User: The target is the UPF0336 protein Acel_0288 from Acidothermus: MPAADLVGRSFAPDFPYEVSRSKIREFAAAIGDRHPAYHDVAAAQSLGHPDLVAPPTFAIVATLPASEQLVRDLGLDFASVVHGDQRFTLNRPIYAGDVLHVTVTVERARAVAGNTILTTRSDITDAARQPVGAAYTTLVIRESA

The starting design is a 63-residue minibinder: MRRRRATLAILRETDDGRLKPLYAVEVEVEVDDDNPFTFTFRLSRFRDFPPDFQIIGVRVEYL

In silico complex, binder last:
Amino acid sequence: MPAADLVGRSFAPDFPYEVSRSKIREFAAAIGDRHPAYHDVAAAQSLGHPDLVAPPTFAIVATLPASEQLVRDLGLDFASVVHGDQRFTLNRPIYAGDVLHVTVTVERARAVAGNTILTTRSDITDAARQPVGAAYTTLVIRESA
Amino acid sequence: MRRRRATLAILRETDDGRLKPLYAVEVEVEVDDDNPFTFTFRLSRFRDFPPDFQIIGVRVEYL
């Protein structure tokens, strides 16, 4: 399939991602960030947050499964994917209790030297359809022989 | 936008859905001083990173 035909293809999971306190704590611990707002509800609330705050890159937990399915839907081998550039632009923090709806769209696609280079945009909205943020990802998928 | 030092942690998701640290490198990120919840970083050495796609976390030093 020509790379240009991939632009505009999208995927949205059937179910939203429910942000739990446990996953926020797990993610923060895994990245080695001990900031109290990621671990202690009272600490997060003393800083003006409604509940635990997710670290800024936590959005990847919600967007990665959608990205994987999009790549599969395009007929590309996700096992051949190399992660390139990553950018997050959040309109607000992600909190425990958020219900996140993700739509991943191919913004750009190029074929270069037997690889497909995709730039995807993941739009994240809450249960009230208000924007939470966006993630922009560059993926390099090696062409299988 | 302001450049800051950060630790980029590459995470692996185990079969049971747990997140484990795999690798960490020092990177520069761009942070919007007017919106601390908006930032950009580049993974400029993507060919040197692990062969399977990873969950990426960033620990940014606080002001």
């Amino acid at each position: 399939m020509p790379a240009a035909d991939l632009v505009g293809r999208s995927f949205a999971p059937d179910f939203p991602y429910e942000v739990s306190r446990s996953k926020i704590r797990e993610f923060a611990a895994a990245i080695g960030d001990r900031h109290p707002a990621y671990h202690d509800v009272a600490a997060a609330q003393s800083l003006g947050h409604p509940d635990l705050v997710a670290p800024p890159t936590f959005a990847i937990v919600a967007t990665l499964p959608a990205s994987e399915q999009l790549v599969r839907d395009l007929g590309l081998d996700f096992a051949s994917v190399v992660h390139g550039d990553q950018r997050f632009t959040l309109n607000r923090p992600i909190y425990a209790g958020d219900v996140l709806h993700v739509t991943v769209t191919v913004e750009r696609a190029r074929a270069v030297a037997g690889n497909t280079i995709l730039t995807t945009r993941s739009d994240i909205t809450d249960a009230a359809r208000q924007p939470v943020g966006a993630a922009y990802t560059t993926l390099v998928i090696r062409e299988s022989a | 936008m302001r450049r800051r030092r950060a630790t980029l942690a590459i995470l692996r998701e185990t079969d049971d859905g747990r997140l484990k640290p795999l690798y960490a490198v020092e990177v520069e990120v761009e942070v919007d001083d007017d919106n601390p919840f908006t930032f950009t970083f580049r993974l400029s050495r993507f060919r040197d990173f692990p062969p399977d796609f990873q969950i990426i976390g960033v620990r940014v030093e606080y002001l």

Where does it sit?

Expert: The binder's third strand and adjoining loops run along a target strand, from His83 to Leu90. Its first two strands cover the target helix bearing Phe27, Ala30 and Ile31, and its fourth reaches target Thr57. All structures here, and all judgments of whether binding rises, falls or holds, are computed rather than measured.

User: What does mutating the binder with T40Y/R59E do?

Expert: Thr40 rests against target Arg87, while Arg59 touches target Asp33 and hydrogen-bonds to the target backbone at Ile31 and Gly32. The variant ranks worse than the parent sequence, meaning the best design so far. No reliable pose emerges. Glutamate may repel target Asp33, but the two mutations cannot be judged separately.

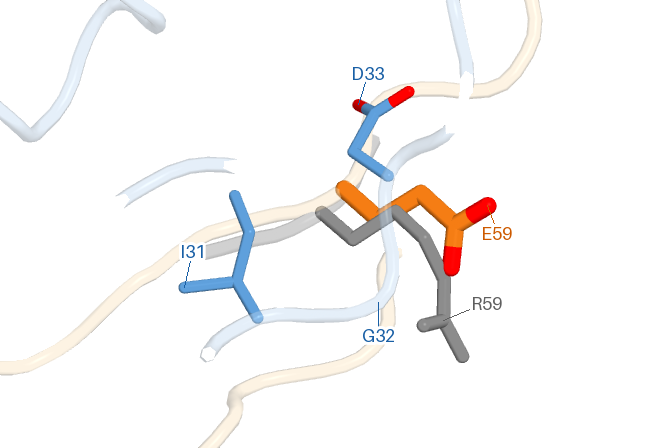
R59E beside target Ile31, Gly32 and Asp33, with the old side chain gray, the new one orange and target residues blue. Dashes in these pictures mark polar contacts in a single prediction; some don't hold up in repeat predictions, and the text doesn't count them.

User: What about L11F/F39M/F53I?

Expert: Leu11 covers target Phe27, Ala30 and Ile31, Phe39 meets target Pro56, Thr57 and Phe88, and Phe53 grazes target Phe78. The predicted effect is negative, and the binder's placement is uncertain. All three positions stay hydrophobic, so shape may be the problem.

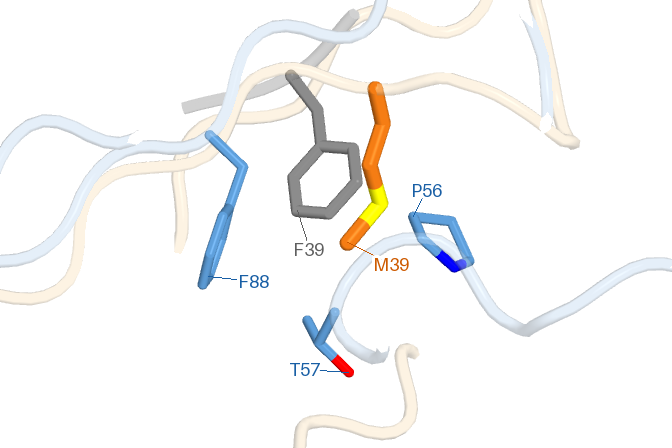
F39M near target Pro56, Thr57 and Phe88.

User: And L19D/F41N?

Expert: Leu19 lies against target Glu26 and Phe27, and Phe41 against target Gln86 and Phe88. Predicted affinity is lower. There is no dependable pose, but making two hydrophobic side chains polar, with one acidic beside target Glu26, is a plausible cost.

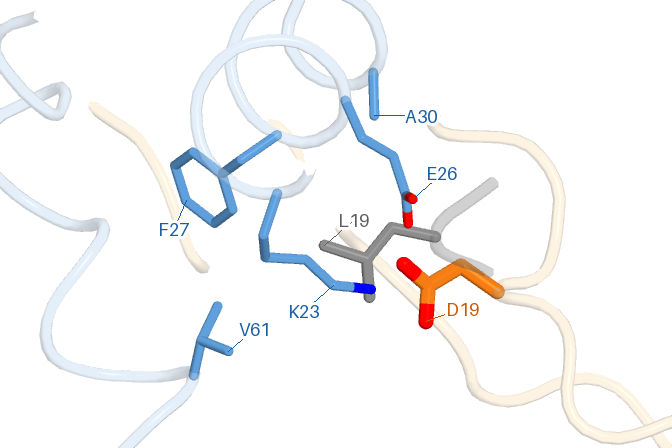
L19D, overlaid on the parent's pose, near target Lys23, Glu26 and Phe27.

User: How does L19V/L43F/F46I fare?

Expert: Leu19 touches target Glu26 and Phe27, Leu43 touches target His83 and Gly84, and Phe46 has no consistent partner. This variant underperforms in silico. Its placement is too uncertain for contacts to explain why.

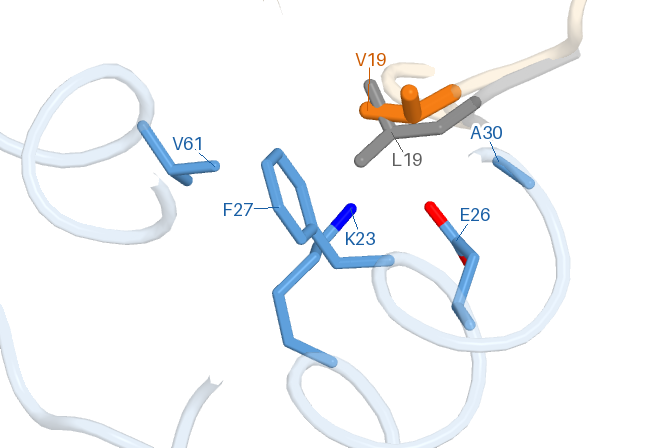
L19V beside target Glu26, Phe27 and Ala30.

User: What happens with A9G/I55V?

Expert: Ala9 meets target Ile31, and Ile55 meets target Leu64. The pair is inferior by the score and yields no trustworthy pose. Both mutations remove nonpolar surface, and glycine may also loosen the first strand.

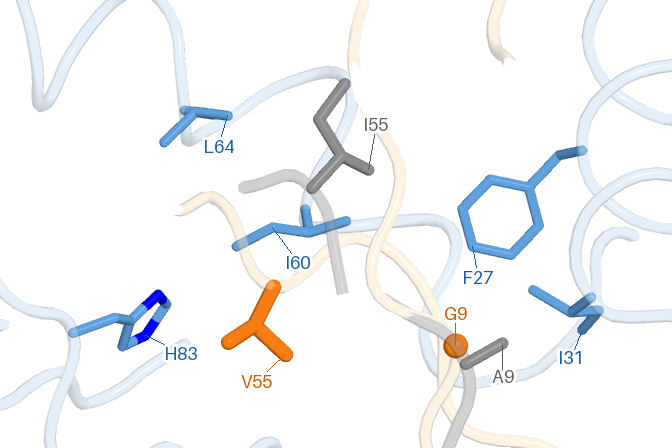
I55V and A9G with target Phe27, Ile31, Ile60 and Leu64.

User: And with F37G/T40F/R59W?

Expert: Phe37 lies against target Leu90 and Pro93, Thr40 against target Arg87, and Arg59 against target Gly32 and Asp33. The variant ranks worse. The new contacts are unresolved, though losing the ring at 37 or arginine's hydrogen bonds could contribute.

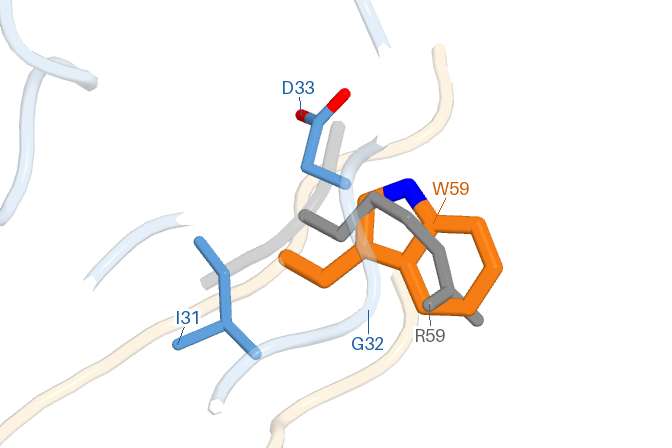
R59W near target Ile31, Gly32 and Asp33.

User: What about F37Y/I55Y/I56L?

Expert: Phe37 touches target Pro93 and shares a backbone hydrogen bond with target Leu90. Ile55 meets target Leu64, and Ile56 target His83. The predicted effect is positive, so this becomes the parent sequence. Tyr37 retains only target Pro93, Leu56 keeps target His83, and Tyr55 spreads over target Ile60, Val61 and Leu64. Wider coverage of that hydrophobic patch may help, although no mutation is isolated.

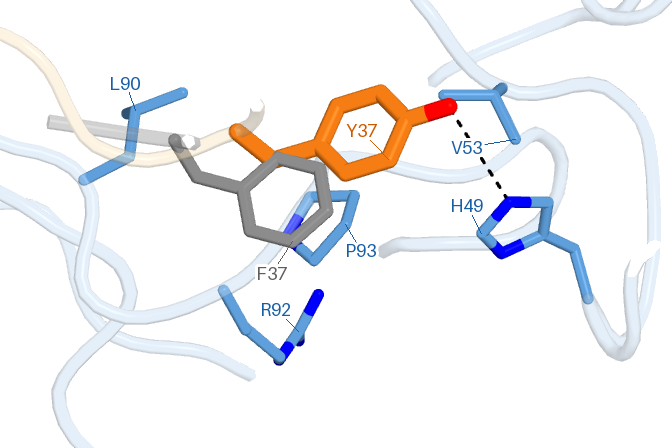
F37Y beside target Leu90, Arg92 and Pro93.

User: How does T40Y/D52R compare?

Expert: Thr40 rests on target Arg87, while loop residue Asp52 just brushes target Val81. Predicted affinity is much higher, and both mutations carry forward. Tyr40 keeps the same partner, and Arg52 hydrogen-bonds to the backbone of target Ala79. Nearby, Pro51 gains a backbone hydrogen bond with target His83, and Phe53 reaches target Leu64 and Ser67. The pair may seat this whole loop more closely.

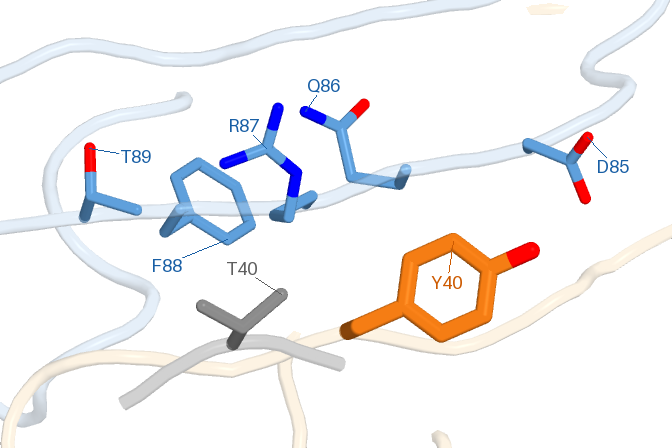
T40Y alongside target Asp85, Gln86 and Arg87.

User: What does L11V/F53M/V58I do?

Expert: Leu11 covers target Phe27, Ala30 and Ile31, and Val58 meets target Thr57. Phe53 occupies a pocket formed by target Leu64, Ser67, Phe78, Val81, His83, Thr137 and Leu139. The variant ranks far worse. Ile58 preserves the old contacts, but Val11 reaches only target Ala30, and Met53 loses target Ser67, His83 and Thr137. The hydrogen bonds from binder residues 51 to 53 also disappear, suggesting a looser loop as well as thinner helix coverage.

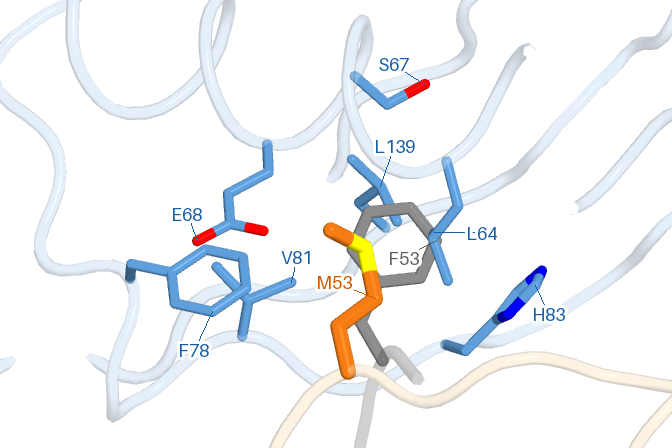
F53M among target Leu64, Phe78, Val81 and Leu139.

User: And T38N/F41I/P51F?

Expert: Thr38 touches target Thr89, Phe41 lies against target Gln86 and Phe88, and Pro51 bonds through its backbone to target His83. This variant is far superior by the score and becomes the parent sequence. Asn38 makes only glancing contact, while Ile41 loses the ring's packing but, like Phe51, keeps its backbone hydrogen bond. Leu43 gains a backbone bond to target Asp85 as Arg42 loses its salt bridge there. Tyr37 and Phe39 gain target Pro56 and Thr57, respectively. The strand may settle better, but these exchanges do not clearly explain so large a gain.

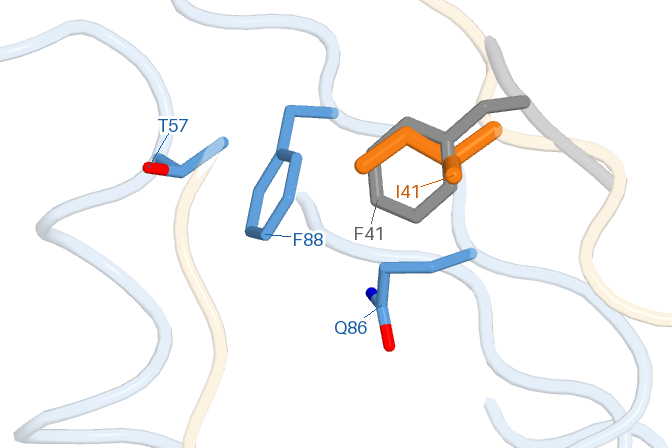
F41I near target Thr57, Gln86 and Phe88.

User: What happens with F39V/F46L?

Expert: Phe39 contacts target Pro56, Thr57 and Phe88, while Phe46 has no lasting target contact. The pair outperforms the parent sequence in silico and is kept. Val39 retains only the backbone hydrogen bond with target Phe88, and Leu46 remains without a steady partner. New hydrogen bonds link Asn38 to target Leu90 and Ser44 to target Asp85. Valine suits strands and may ease their pairing, though an indirect effect of Leu46 is possible.

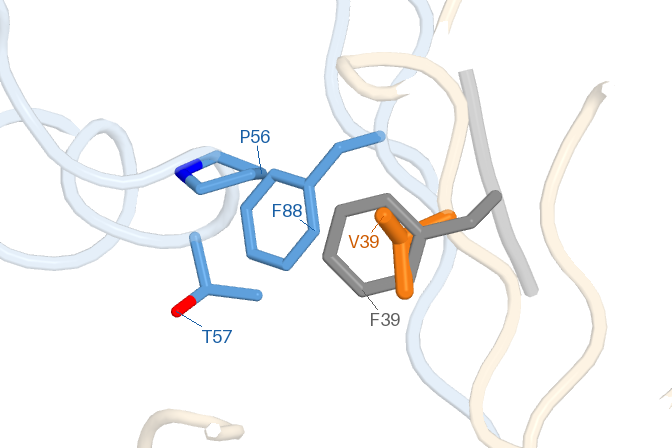
F39V beside target Pro56, Thr57 and Phe88.

User: How does V39N/F49D/L56W fare?

Expert: Val39 pairs with target Phe88, Phe49 covers target Val82, and Leu56 touches target Ile60 and His83. The predicted effect is strongly negative. Asn39 keeps the pairing and Trp56 adds target Thr57, Gln86 and Phe88, but Asp49 has no stable contact. Lost hydrophobic cover, a partly buried asparagine or crowding by tryptophan could outweigh the added contacts.

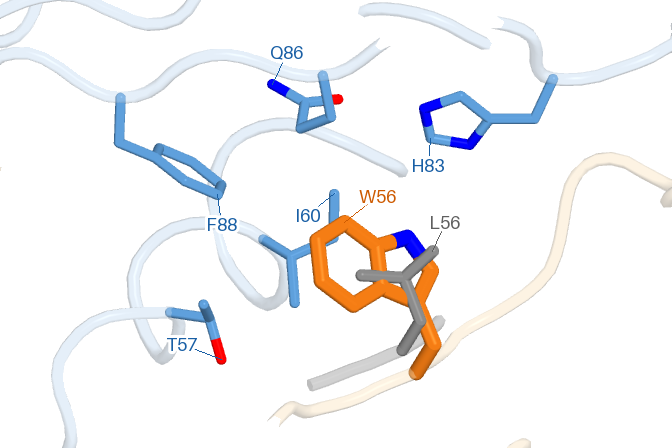
L56W among target Thr57, Ile60, His83, Gln86 and Phe88.

User: What about Y37M/F53Q/Y55V?

Expert: Tyr37 meets target Pro56, Leu90 and Pro93, Phe53 fills its pocket, and Tyr55 spans target Ile60, Val61, Leu64 and Pro65. Predicted affinity is much lower. Met37 keeps the old partners and adds target Arg92, but Gln53 retains only target Leu64, Phe78 and Leu139, and Val55 only target Leu64. A polar amide and a short side chain probably suit these greasy surfaces less well than rings do.

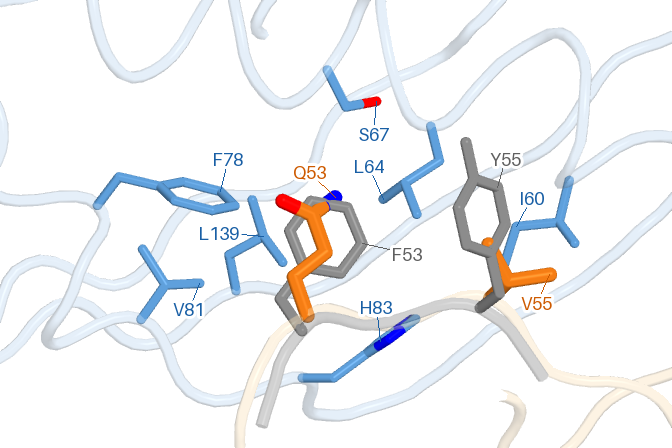
F53Q and Y55V with target Ile60, Leu64, Phe78 and Leu139.

User: And G17R/N35W/I41K?

Expert: Gly17, Asn35 and Ile41 hydrogen-bond to target Lys23, Leu90 and Gln86, respectively. The variant is far inferior by the score, with no reliable pose. Arginine may not tolerate glycine's backbone shape, tryptophan may forfeit asparagine's bond, and lysine may bury a charge.

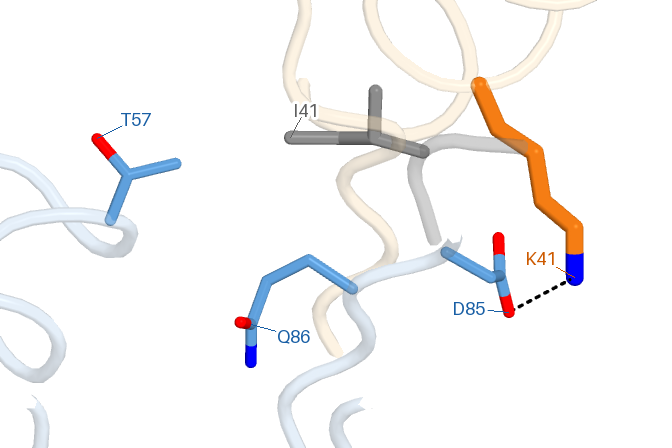
I41K near target Thr57, Asp85 and Gln86.

User: What does L43N/R59E do?

Expert: Leu43 rests on target His83 and bonds through its backbone to target Gly84 and Asp85. Arg59 touches target Asp33. The pair underperforms badly in silico. Asn43 only skims the target, Ser44 loses its backbone bond with target Gly84, and Glu59 sits near the like charge of target Asp33. Frayed strand pairing and repulsion are both plausible, and repulsion would also fit the earlier R59E variant.

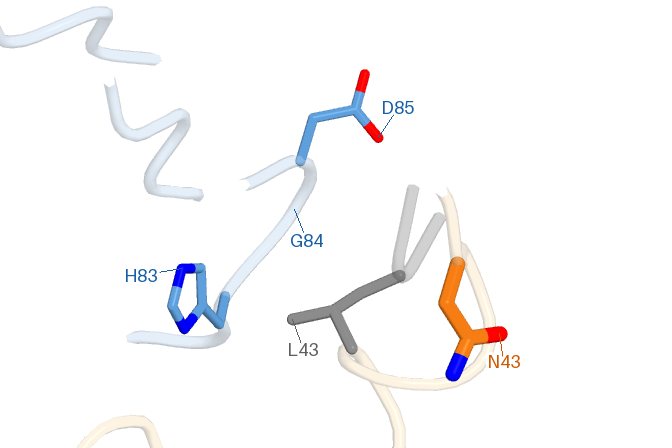
L43N beside target His83, Gly84 and Asp85.

User: How does L19Y/F53I compare?

Expert: Leu19 lies against target Glu26, and Phe53 sits in the pocket around target Phe78. This variant ranks far worse. Tyr19 reaches target Lys23, Phe27 and Val61, but Ile53 loses target Ser67, His83 and Thr137, and Leu43 and Ser44 lose their backbone bonds with target Gly84. Isoleucine may underfill the pocket, or tyrosine may shift the binder.

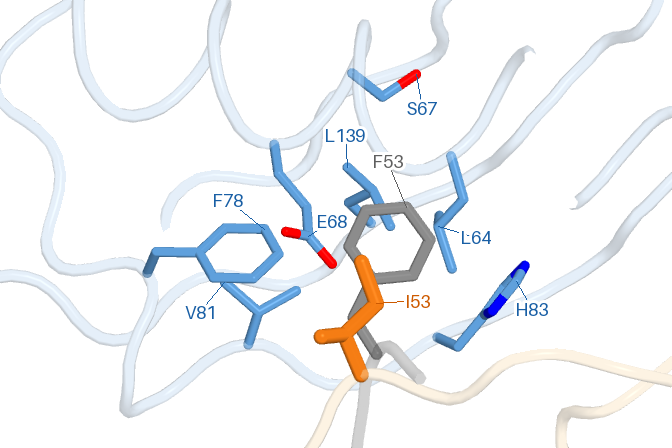
F53I among target Leu64, Ser67, Phe78 and His83.

User: What happens with Y40W/I41A/R52K?

Expert: Tyr40 lies along target Asp85, Gln86 and Arg87, hydrogen-bonding to the aspartate. Ile41 pairs with target Gln86, and Arg52 grazes target Val81 and His83. The predicted effect is strongly negative, and the pose is uncertain. Losing tyrosine's hydroxyl or isoleucine's preference for strands could contribute.

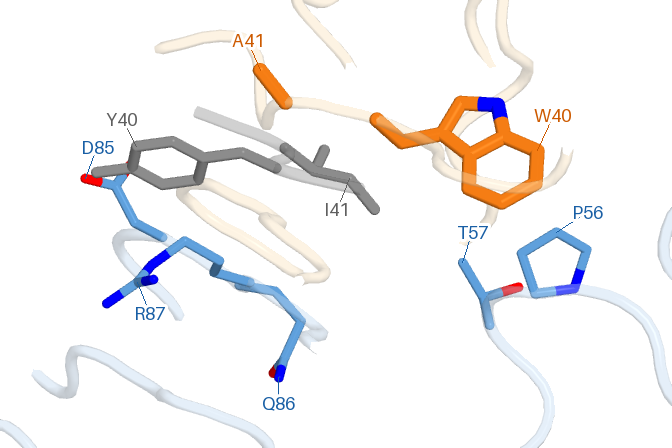
Y40W and I41A, overlaid on the parent's pose, near target Asp85, Gln86 and Arg87.

User: Which design is best overall?

Expert: The one carrying F37Y/T38N/F39V/T40Y/F41I/F46L/P51F/D52R/I55Y/I56L ranks far better than the start and has a confidently predicted interface: MRRRRATLAILRETDDGRLKPLYAVEVEVEVDDDNPYNVYIRLSRLRDFPFRFQYLGVRVEYL

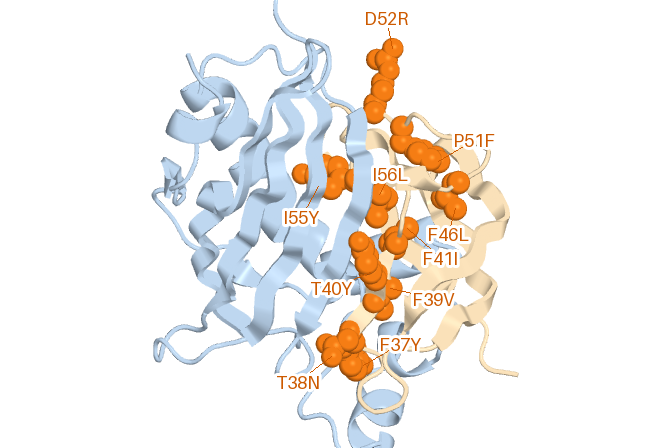
The whole final complex, with the target pale blue, the binder pale orange and side chains that differ from the start as orange spheres.

User: What does this target want from a binder?

Expert: The predictions favor backbone pairing along the target strand from His83 to Phe88, supplied by binder positions 39, 41, 43, 44 and 51. Branched hydrophobic residues suit 39, 41 and 43, while Tyr40 and Ser44 offer hydroxyls to target Asp85.

They also favor aromatic rings on the neighboring hydrophobic surfaces: Phe53 in the pocket around target Phe78, Tyr55 across target Ile60 to Pro65, Phe49 on target Val82, and Tyr37 by target Pro93. Leu11 covers the helix at target Phe27, and Leu56 bridges target Ile60 and His83.

Lower-ranked variants suggest avoiding smaller side chains at 11 and 55, nonaromatic ones at 53, polar ones at 39, 41, 43 and 49, and acids at 19 or 59, beside target Glu26 and Asp33. Every variant combines mutations, so each of these preferences remains an inference.